Biochemist: The target is immunity protein 10 of a polymorphic toxin system from Nesterenkonia: MEALFSRHYVEWGDYEEVDDEVSRFFVVMGNFDCHGLQYRVEETQDEVAVAVITGTREGVNECTEEAVLGAIDVELENPVGVRDVVDLSQRL
The starting nanobody, numbered sequentially along the chain, is: QVQLVESGGGLAKPGGSLRLSCVATGTISSFNDMGWYRQAPGKDRELVAEILYDGNANYADSVKGRFTISRDDAKNAVYLQMSDLKSEDTAVYYCNIWRDGSADSNQPGRTYWGQGTRVTVSS

Here is the predicted structure of the unmutated complex.
């Protein structure tokens, strides 16, 4: 896993279930050469809570100011099922 | 498998001090964020302090200037130095580790919680 710097939460706008174990979360982020994505996840019987984190990659010496649509695949211990999918960053 | 063991809770008088410790056992990646949350009876769990894997720390407004979080990565430990304790600080304090997931790896994200240590502040 690569370290990210100046990390902060970014609100995700939507998600899709890729399969029983993976859900993909979409965010607006900076360009991929300069910025990366990380996530926090907490699963309970009633909820799948996901926070998406963005930050600056190590060793990158120049970043353009642009916004792109990014996605991060979140590996879950259990299928989403009937659980609510919520933004964990609203609780931190 | 990660297990978190908190210690250092107990009784304190207003204005007093306590130092909470949390030691993690098991396999932990080098990219984890550590923190302390607390829950008073009848209230929701709230963040008290966190210290990120880059060393930056964040504090709840209610504890700024009174509490200090620190970490010792060689011991897989996180500490909360609590000073100028108030009755409002009475709660069960939980140690927490976030192992963040990443777009650049297949390592899944995980969260770990301790069992809690009780802090009571009363005259």
């Amino acid at each position: 896993m690569e370290a990210l710097f100046s990390r902060h939460y970014v609100e995700w706008g939507d998600y899709e279930e890729v399969d029983d174990e993976v859900s993909r979360f979409f965010v607006v982020m900076g360009n991929f050469d300069c910025h990366g994505l990380q996530y926090r996840v907490e699963e309970t019987q009633d909820e799948v809570a996901v926070a998406v984190i963005t930050g600056t990659r190590e060793g990158v010496n120049e970043c353009t100011e642009e916004a792109v649509l990014g996605a991060i695949d979140v590996e879950l211990e259990n299928p989403v099922g009937v659980r609510d999918v919520v933004d964990l960053s609203q609780r931190l | 498998q990660v297990q978190l063991v908190e210690s250092g809770g107990g009784l304190a008088k207003p204005g007093g001090s306590l130092r909470l410790s949390c030691v993690a056992t098991g396999t932990i990646s080098s990219f984890n964020d550590m923190g302390w949350y607390r829950q008073a009876p009848g209230k929701d769990r709230e963040l008290v302090a966190e210290i990120l894997y880059d060393g930056n720390a964040n504090y709840a407004d209610s504890v700024k200037g009174r509490f200090t979080i620190s970490r010792d990565d060689a011991k897989n430990a996180v500490y909360l130095q609590m000073s100028d304790l108030k009755s409002e600080d009475t709660a069960v304090y939980y140690c927490n580790i976030w192992r963040d997931g990443s777009a650049d790896s297949n390592q899944p994200g995980r969260t770990y919680w301790g069992q809690g240590t009780r802090v009571t502040v009363s005259s």

Structural biologist: Every structure and change in binding here is a computational prediction, unconfirmed by measurement.

Biochemist: In the first trial, is binding preserved, improved or reduced by p.Tyr53Lys + p.Gly109Ser?

Structural biologist: Greatly reduced, by prediction. In the starting binder, Tyr53 of CDR2 rests against the target's Ala3 and Arg7 and hydrogen-bonds to Gln38 and the Leu4 backbone. Binder Gly109, in CDR3, makes a backbone hydrogen bond to target Tyr39. The variant cannot be placed reliably, and the two effects cannot be separated.

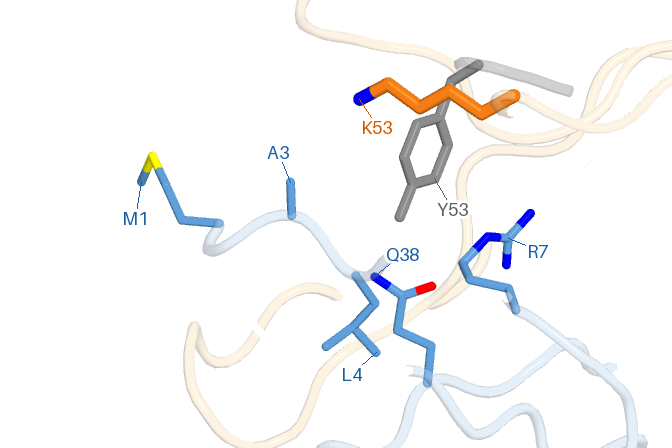
Binder p.Tyr53Lys near target Ala3, Leu4, Arg7 and Gln38, with the old side chain gray, the new one orange and target residues blue. Throughout, dashed lines are the polar contacts of just the one model drawn; the discussion ignores those that don't recur across predictions.

Biochemist: Is p.Thr111Ser, in CDR3, worse at binding than the baseline?

Structural biologist: No, it is predicted to be equivalent. Either side chain only grazes the target's Val41 and Glu42, so threonine's methyl group seems dispensable. The starting design remains the baseline.

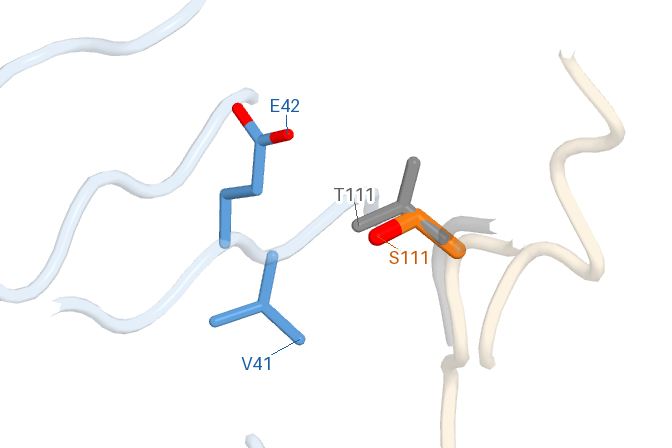
Binder p.Thr111Ser beside target Val41 and Glu42.

Biochemist: Does p.Asn106Asp, in the same loop, impair binding?

Structural biologist: No, predicted binding is left intact. Asparagine brushes target Glu75, while aspartate has no lasting contact, which may be why the added charge is tolerated. Binder Asp33 gains packing against target Arg40, but the baseline stays.

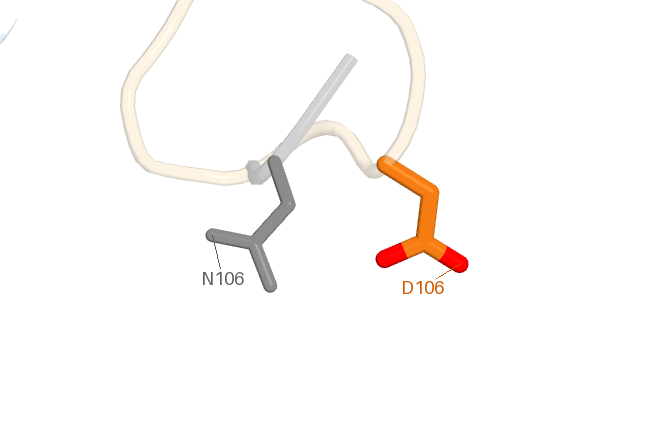
Binder p.Asn106Asp, with no target residue close enough to draw.

Biochemist: Should p.Arg110Lys be avoided?

Structural biologist: Not necessarily; it is modelled as neutral and is not adopted. This CDR3 arginine forms a salt bridge with target Glu77. The shorter lysine keeps the charge but loses the contact, suggesting that the bridge contributes little.

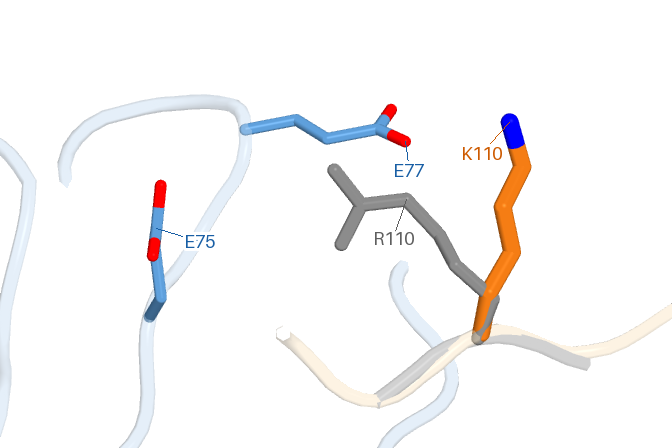
Binder p.Arg110Lys near target Glu75 and Glu77.

Biochemist: What happens to binding with p.Gly109Val?

Structural biologist: It likely goes down, so the baseline holds. Glycine offers its backbone to target Tyr39, whereas valine yields no dependable model of the complex. A branched side chain may crowd that strand of the target or restrict the loop's shape.

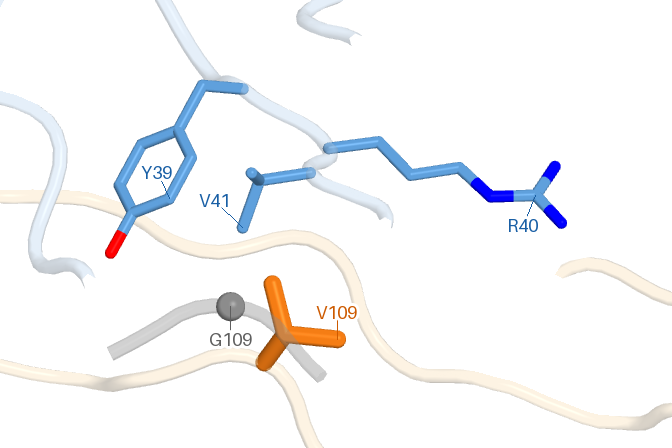
Binder p.Gly109Val beside target Tyr39, Arg40 and Val41.

Biochemist: Does p.Tyr53Glu + p.Gly101Met + p.Gly109Phe improve recognition of the target?

Structural biologist: No, predicted recognition worsens, and we discard the set. It removes the binder's ring beside target Ala3 and Arg7, along with two CDR3 glycines whose backbones bond to target Tyr39. The variant's placement is uncertain, and no single replacement can be blamed.

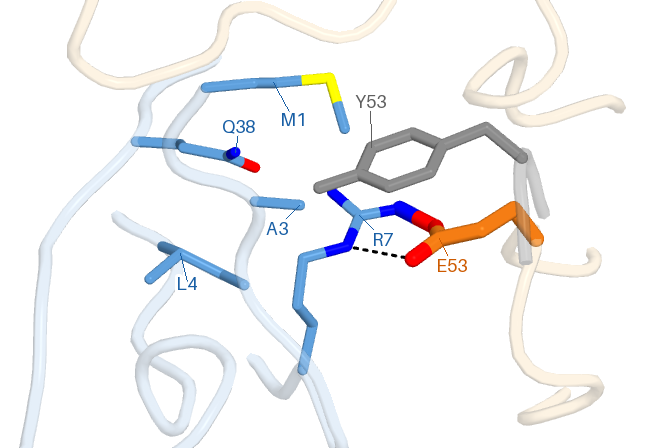
Binder p.Tyr53Glu near target Ala3, Leu4, Arg7 and Gln38.

Biochemist: Is binding preserved, improved or reduced following p.Gly101Leu + p.Thr111Asn?

Structural biologist: Reduced, in the prediction, leaving the baseline unchanged. Binder Gly101 pairs backbone to backbone with target Tyr39, while Thr111 is peripheral. I suspect leucine is too bulky for that close approach, but with two replacements and no trustworthy complex, that is only an inference.

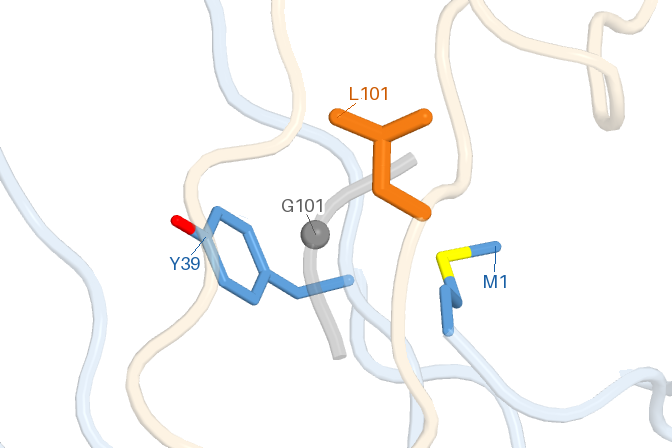
Binder p.Gly101Leu near target Met1 and Tyr39, with the variant laid onto the earlier design's pose.

Biochemist: Is p.Tyr53Trp a worse binder than the baseline?

Structural biologist: Yes, it is predicted to be far worse and is dropped. Tryptophan is aromatic too, but larger and without a hydroxyl. It may be unable to match tyrosine's fit among target Ala3, Leu4, Arg7 and Gln38, though no convincing arrangement emerges to show this.

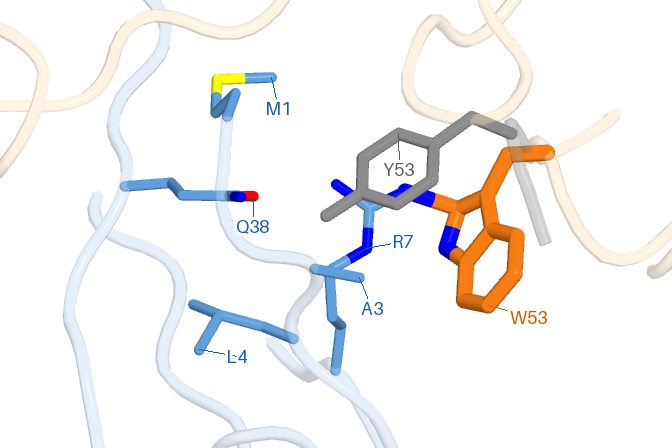
Binder p.Tyr53Trp near target Ala3, Leu4, Arg7 and Gln38.

Biochemist: Does p.Leu52Asn, in CDR2, impair binding?

Structural biologist: No, it improves predicted binding and becomes the baseline. Both residues make only glancing contact with target Arg7 and Arg40. A polar amide may suit those charged neighbors better than leucine. Binder Asp33 also gains packing on Arg40, but it did so in the neutral p.Asn106Asp trial, so the contacts don't really explain the gain.

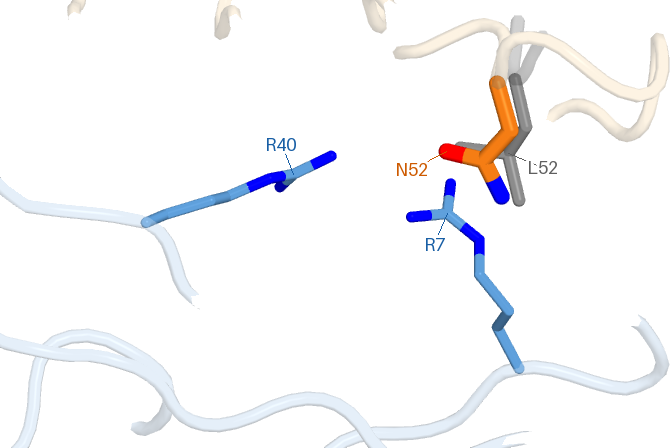
Binder p.Leu52Asn near target Arg7 and Arg40.

Biochemist: Should p.Phe31Leu + p.Arg99Glu + p.Thr111Ser be avoided?

Structural biologist: No, the set boosts predicted binding, and all three enter the baseline. In CDR1, Leu31 lies against target Met1 and Ala3 just as phenylalanine did. Binder position 99, in CDR3, has no steady contact either way, and Ser111 loosens threonine's packing on target Glu42.

Elsewhere, binder Asp54 and Asp100 gain packing on target Phe5 and Gln38, respectively, while binder Asp33 loses its packing on Arg40 and binder Arg110 its bridge to Glu77. None of this singles out a cause.

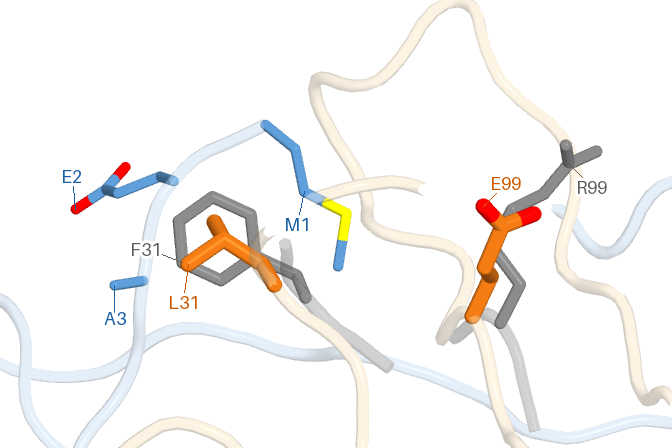
Binder p.Phe31Leu + p.Arg99Glu, with target Met1, Glu2 and Ala3.

Biochemist: What happens to binding in the p.Asp100Ile + p.Asn106Asp variant?

Structural biologist: It likely goes up, and both are carried forward. In CDR3, Ile100 gives up aspartate's salt bridges to target Arg7 and Arg40 but still packs against Gln38. Binder Asp106 only skims target Glu75. Binder Asp33 regains packing on Arg40 and binder Tyr53 adds a hydrogen bond to Arg7, while binder Asp54 leaves target Phe5.

Since p.Asn106Asp was neutral in an earlier background, isoleucine is the likelier contributor. Binder Asp33 already pairs with both arginines, so nonpolar cover may be worth more here than another acid.

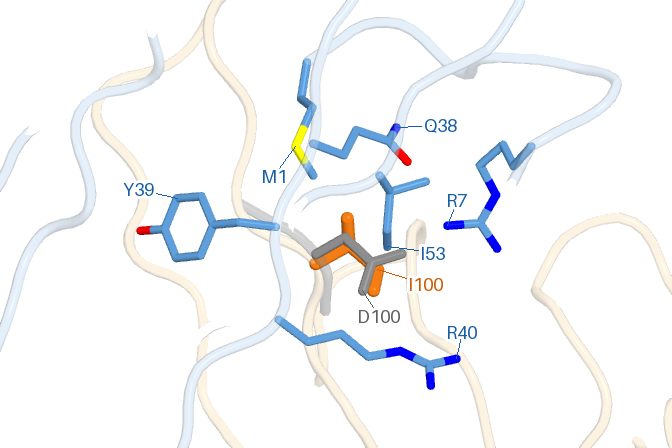
Binder p.Asp100Ile near target Arg7, Gln38, Tyr39 and Arg40.

Biochemist: Does p.Ile100Asp + p.Ser102Asn confer improved recognition?

Structural biologist: No, modelled recognition worsens, so the baseline stands. Binder Asp100 recovers both salt bridges, Asn102 sits against target Met1 as serine did, and binder Trp98 picks up target Leu92. However, the binder loses Asp33's packing on Arg40, Tyr53's bond to Arg7 and Ala103's backbone bond to target Leu37. That fits a preference for isoleucine at 100, though Asn102 could share the blame.

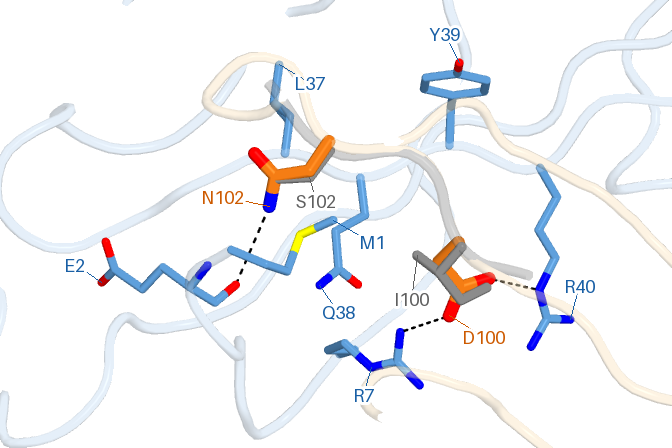
Binder p.Ile100Asp + p.Ser102Asn near target Met1, Arg7, Leu37, Gln38 and Arg40.

Biochemist: With p.Gly101Ala, is binding preserved, improved or reduced?

Structural biologist: The prediction is sharply reduced, so we keep glycine. Alanine retains the backbone bond to target Tyr39 and even adds packing there, while binder Trp98 loses contact with target Glu42. Those changes hardly explain so large a drop. Perhaps the loop needs glycine's flexibility or tiny size, which would also fit the methionine and leucine variants.

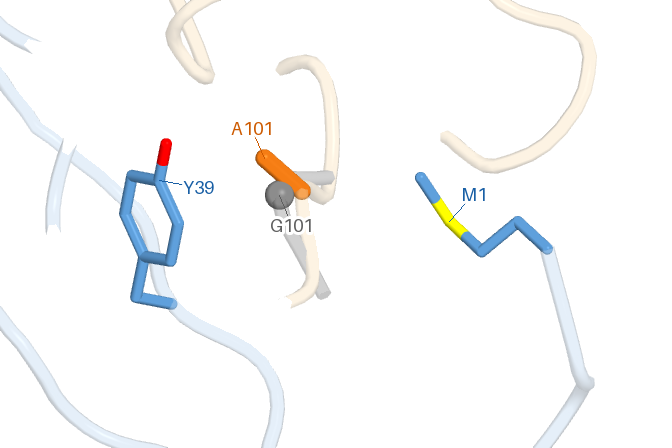
Binder p.Gly101Ala beside target Met1 and Tyr39.

Biochemist: Is p.Asp33Leu + p.Pro108Ile worse than the baseline?

Structural biologist: Yes, far worse by computation, and neither is kept. Leucine in CDR1 cannot form aspartate's salt bridges with target Arg7 and Arg40. Isoleucine replaces a proline that rests on target Glu75 and may stiffen CDR3. The model offers no credible binding position, and either loss could be responsible.

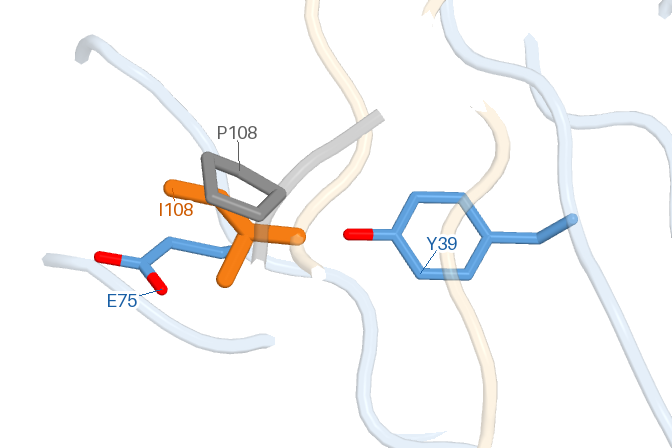
Binder p.Pro108Ile near target Tyr39 and Glu75.

Biochemist: Does p.Tyr53Trp impair binding on the present baseline?

Structural biologist: Yes, predicted binding is severely impaired again, so tyrosine stays. This time the contacts can be read: tryptophan keeps only the packing on target Ala3, losing that on Arg7 and the hydrogen bonds to Leu4, Arg7 and Gln38. Binder Gly109 gains a backbone bond to target Val41, but binder Ala103 loses its bond to Leu37 and binder Asp104 its salt bridge to Arg57. The larger ring seems to unsettle CDR3 as well.

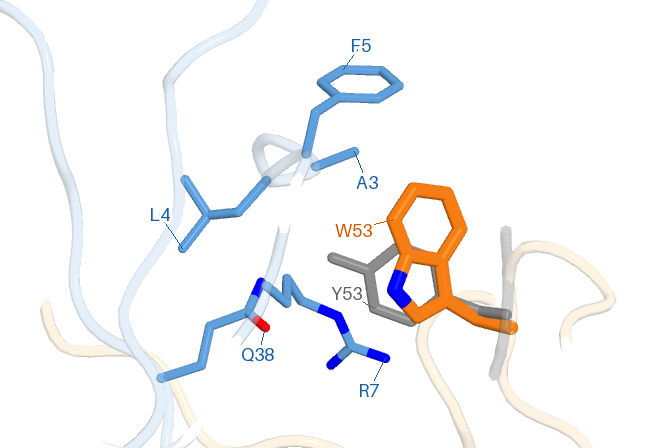
Binder p.Tyr53Trp among target Ala3, Leu4, Phe5, Arg7 and Gln38.

Biochemist: Should p.Ala103Met be avoided?

Structural biologist: No, it is expected to strengthen binding, and it joins the baseline. Methionine preserves alanine's backbone bond to target Leu37 and its packing on Leu37 and Ile72, and also reaches Gly36. Its long, flexible side chain probably covers this hydrophobic patch more fully.

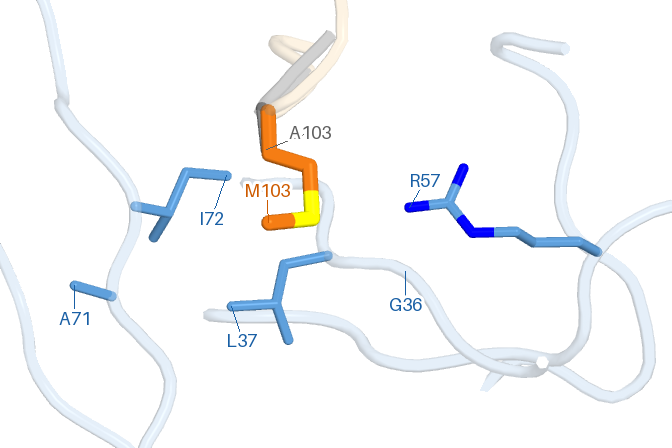
Binder p.Ala103Met near target Gly36, Leu37, Arg57, Ala71 and Ile72.

Biochemist: Which design is best overall?

Structural biologist: That one, which carries p.Phe31Leu + p.Leu52Asn + p.Arg99Glu + p.Asp100Ile + p.Ala103Met + p.Asn106Asp + p.Thr111Ser. It has a confidently modelled interface and is predicted to bind far better than the start. Its sequence is: QVQLVESGGGLAKPGGSLRLSCVATGTISSLNDMGWYRQAPGKDRELVAEINYDGNANYADSVKGRFTISRDDAKNAVYLQMSDLKSEDTAVYYCNIWEIGSMDSDQPGRSYWGQGTRVTVSS

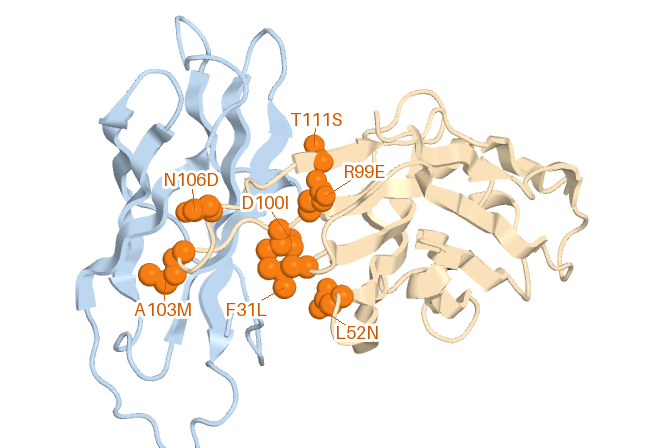
The whole final complex, with the target pale blue, the binder pale orange and side chains that differ from the start as orange spheres.

Biochemist: What does this target want from a binder?

Structural biologist: The predictions favor a CDR3 that hydrogen-bonds through its backbone to the target strand bearing Leu37 and Tyr39, with glycine at binder positions 101 and 109. They favor tyrosine at 53, combining packing and hydrogen bonds around target Ala3, Leu4, Arg7 and Gln38, and methionine at 103 against target Leu37 and Ile72.

Target Arg7 and Arg40 pair with binder Asp33, and Arg40 also meets binder Glu50 and Trp98, although none of these was changed alone. Beside them, the models lean toward nonpolar isoleucine at binder position 100 and prefer polar asparagine to leucine at 52. Binder positions 106, 110 and 111 tolerate conservative replacements.

The predictions argue against adding side chains to either glycine, swapping Tyr53 even for another aromatic such as tryptophan, and assuming that more salt bridges make a better binder.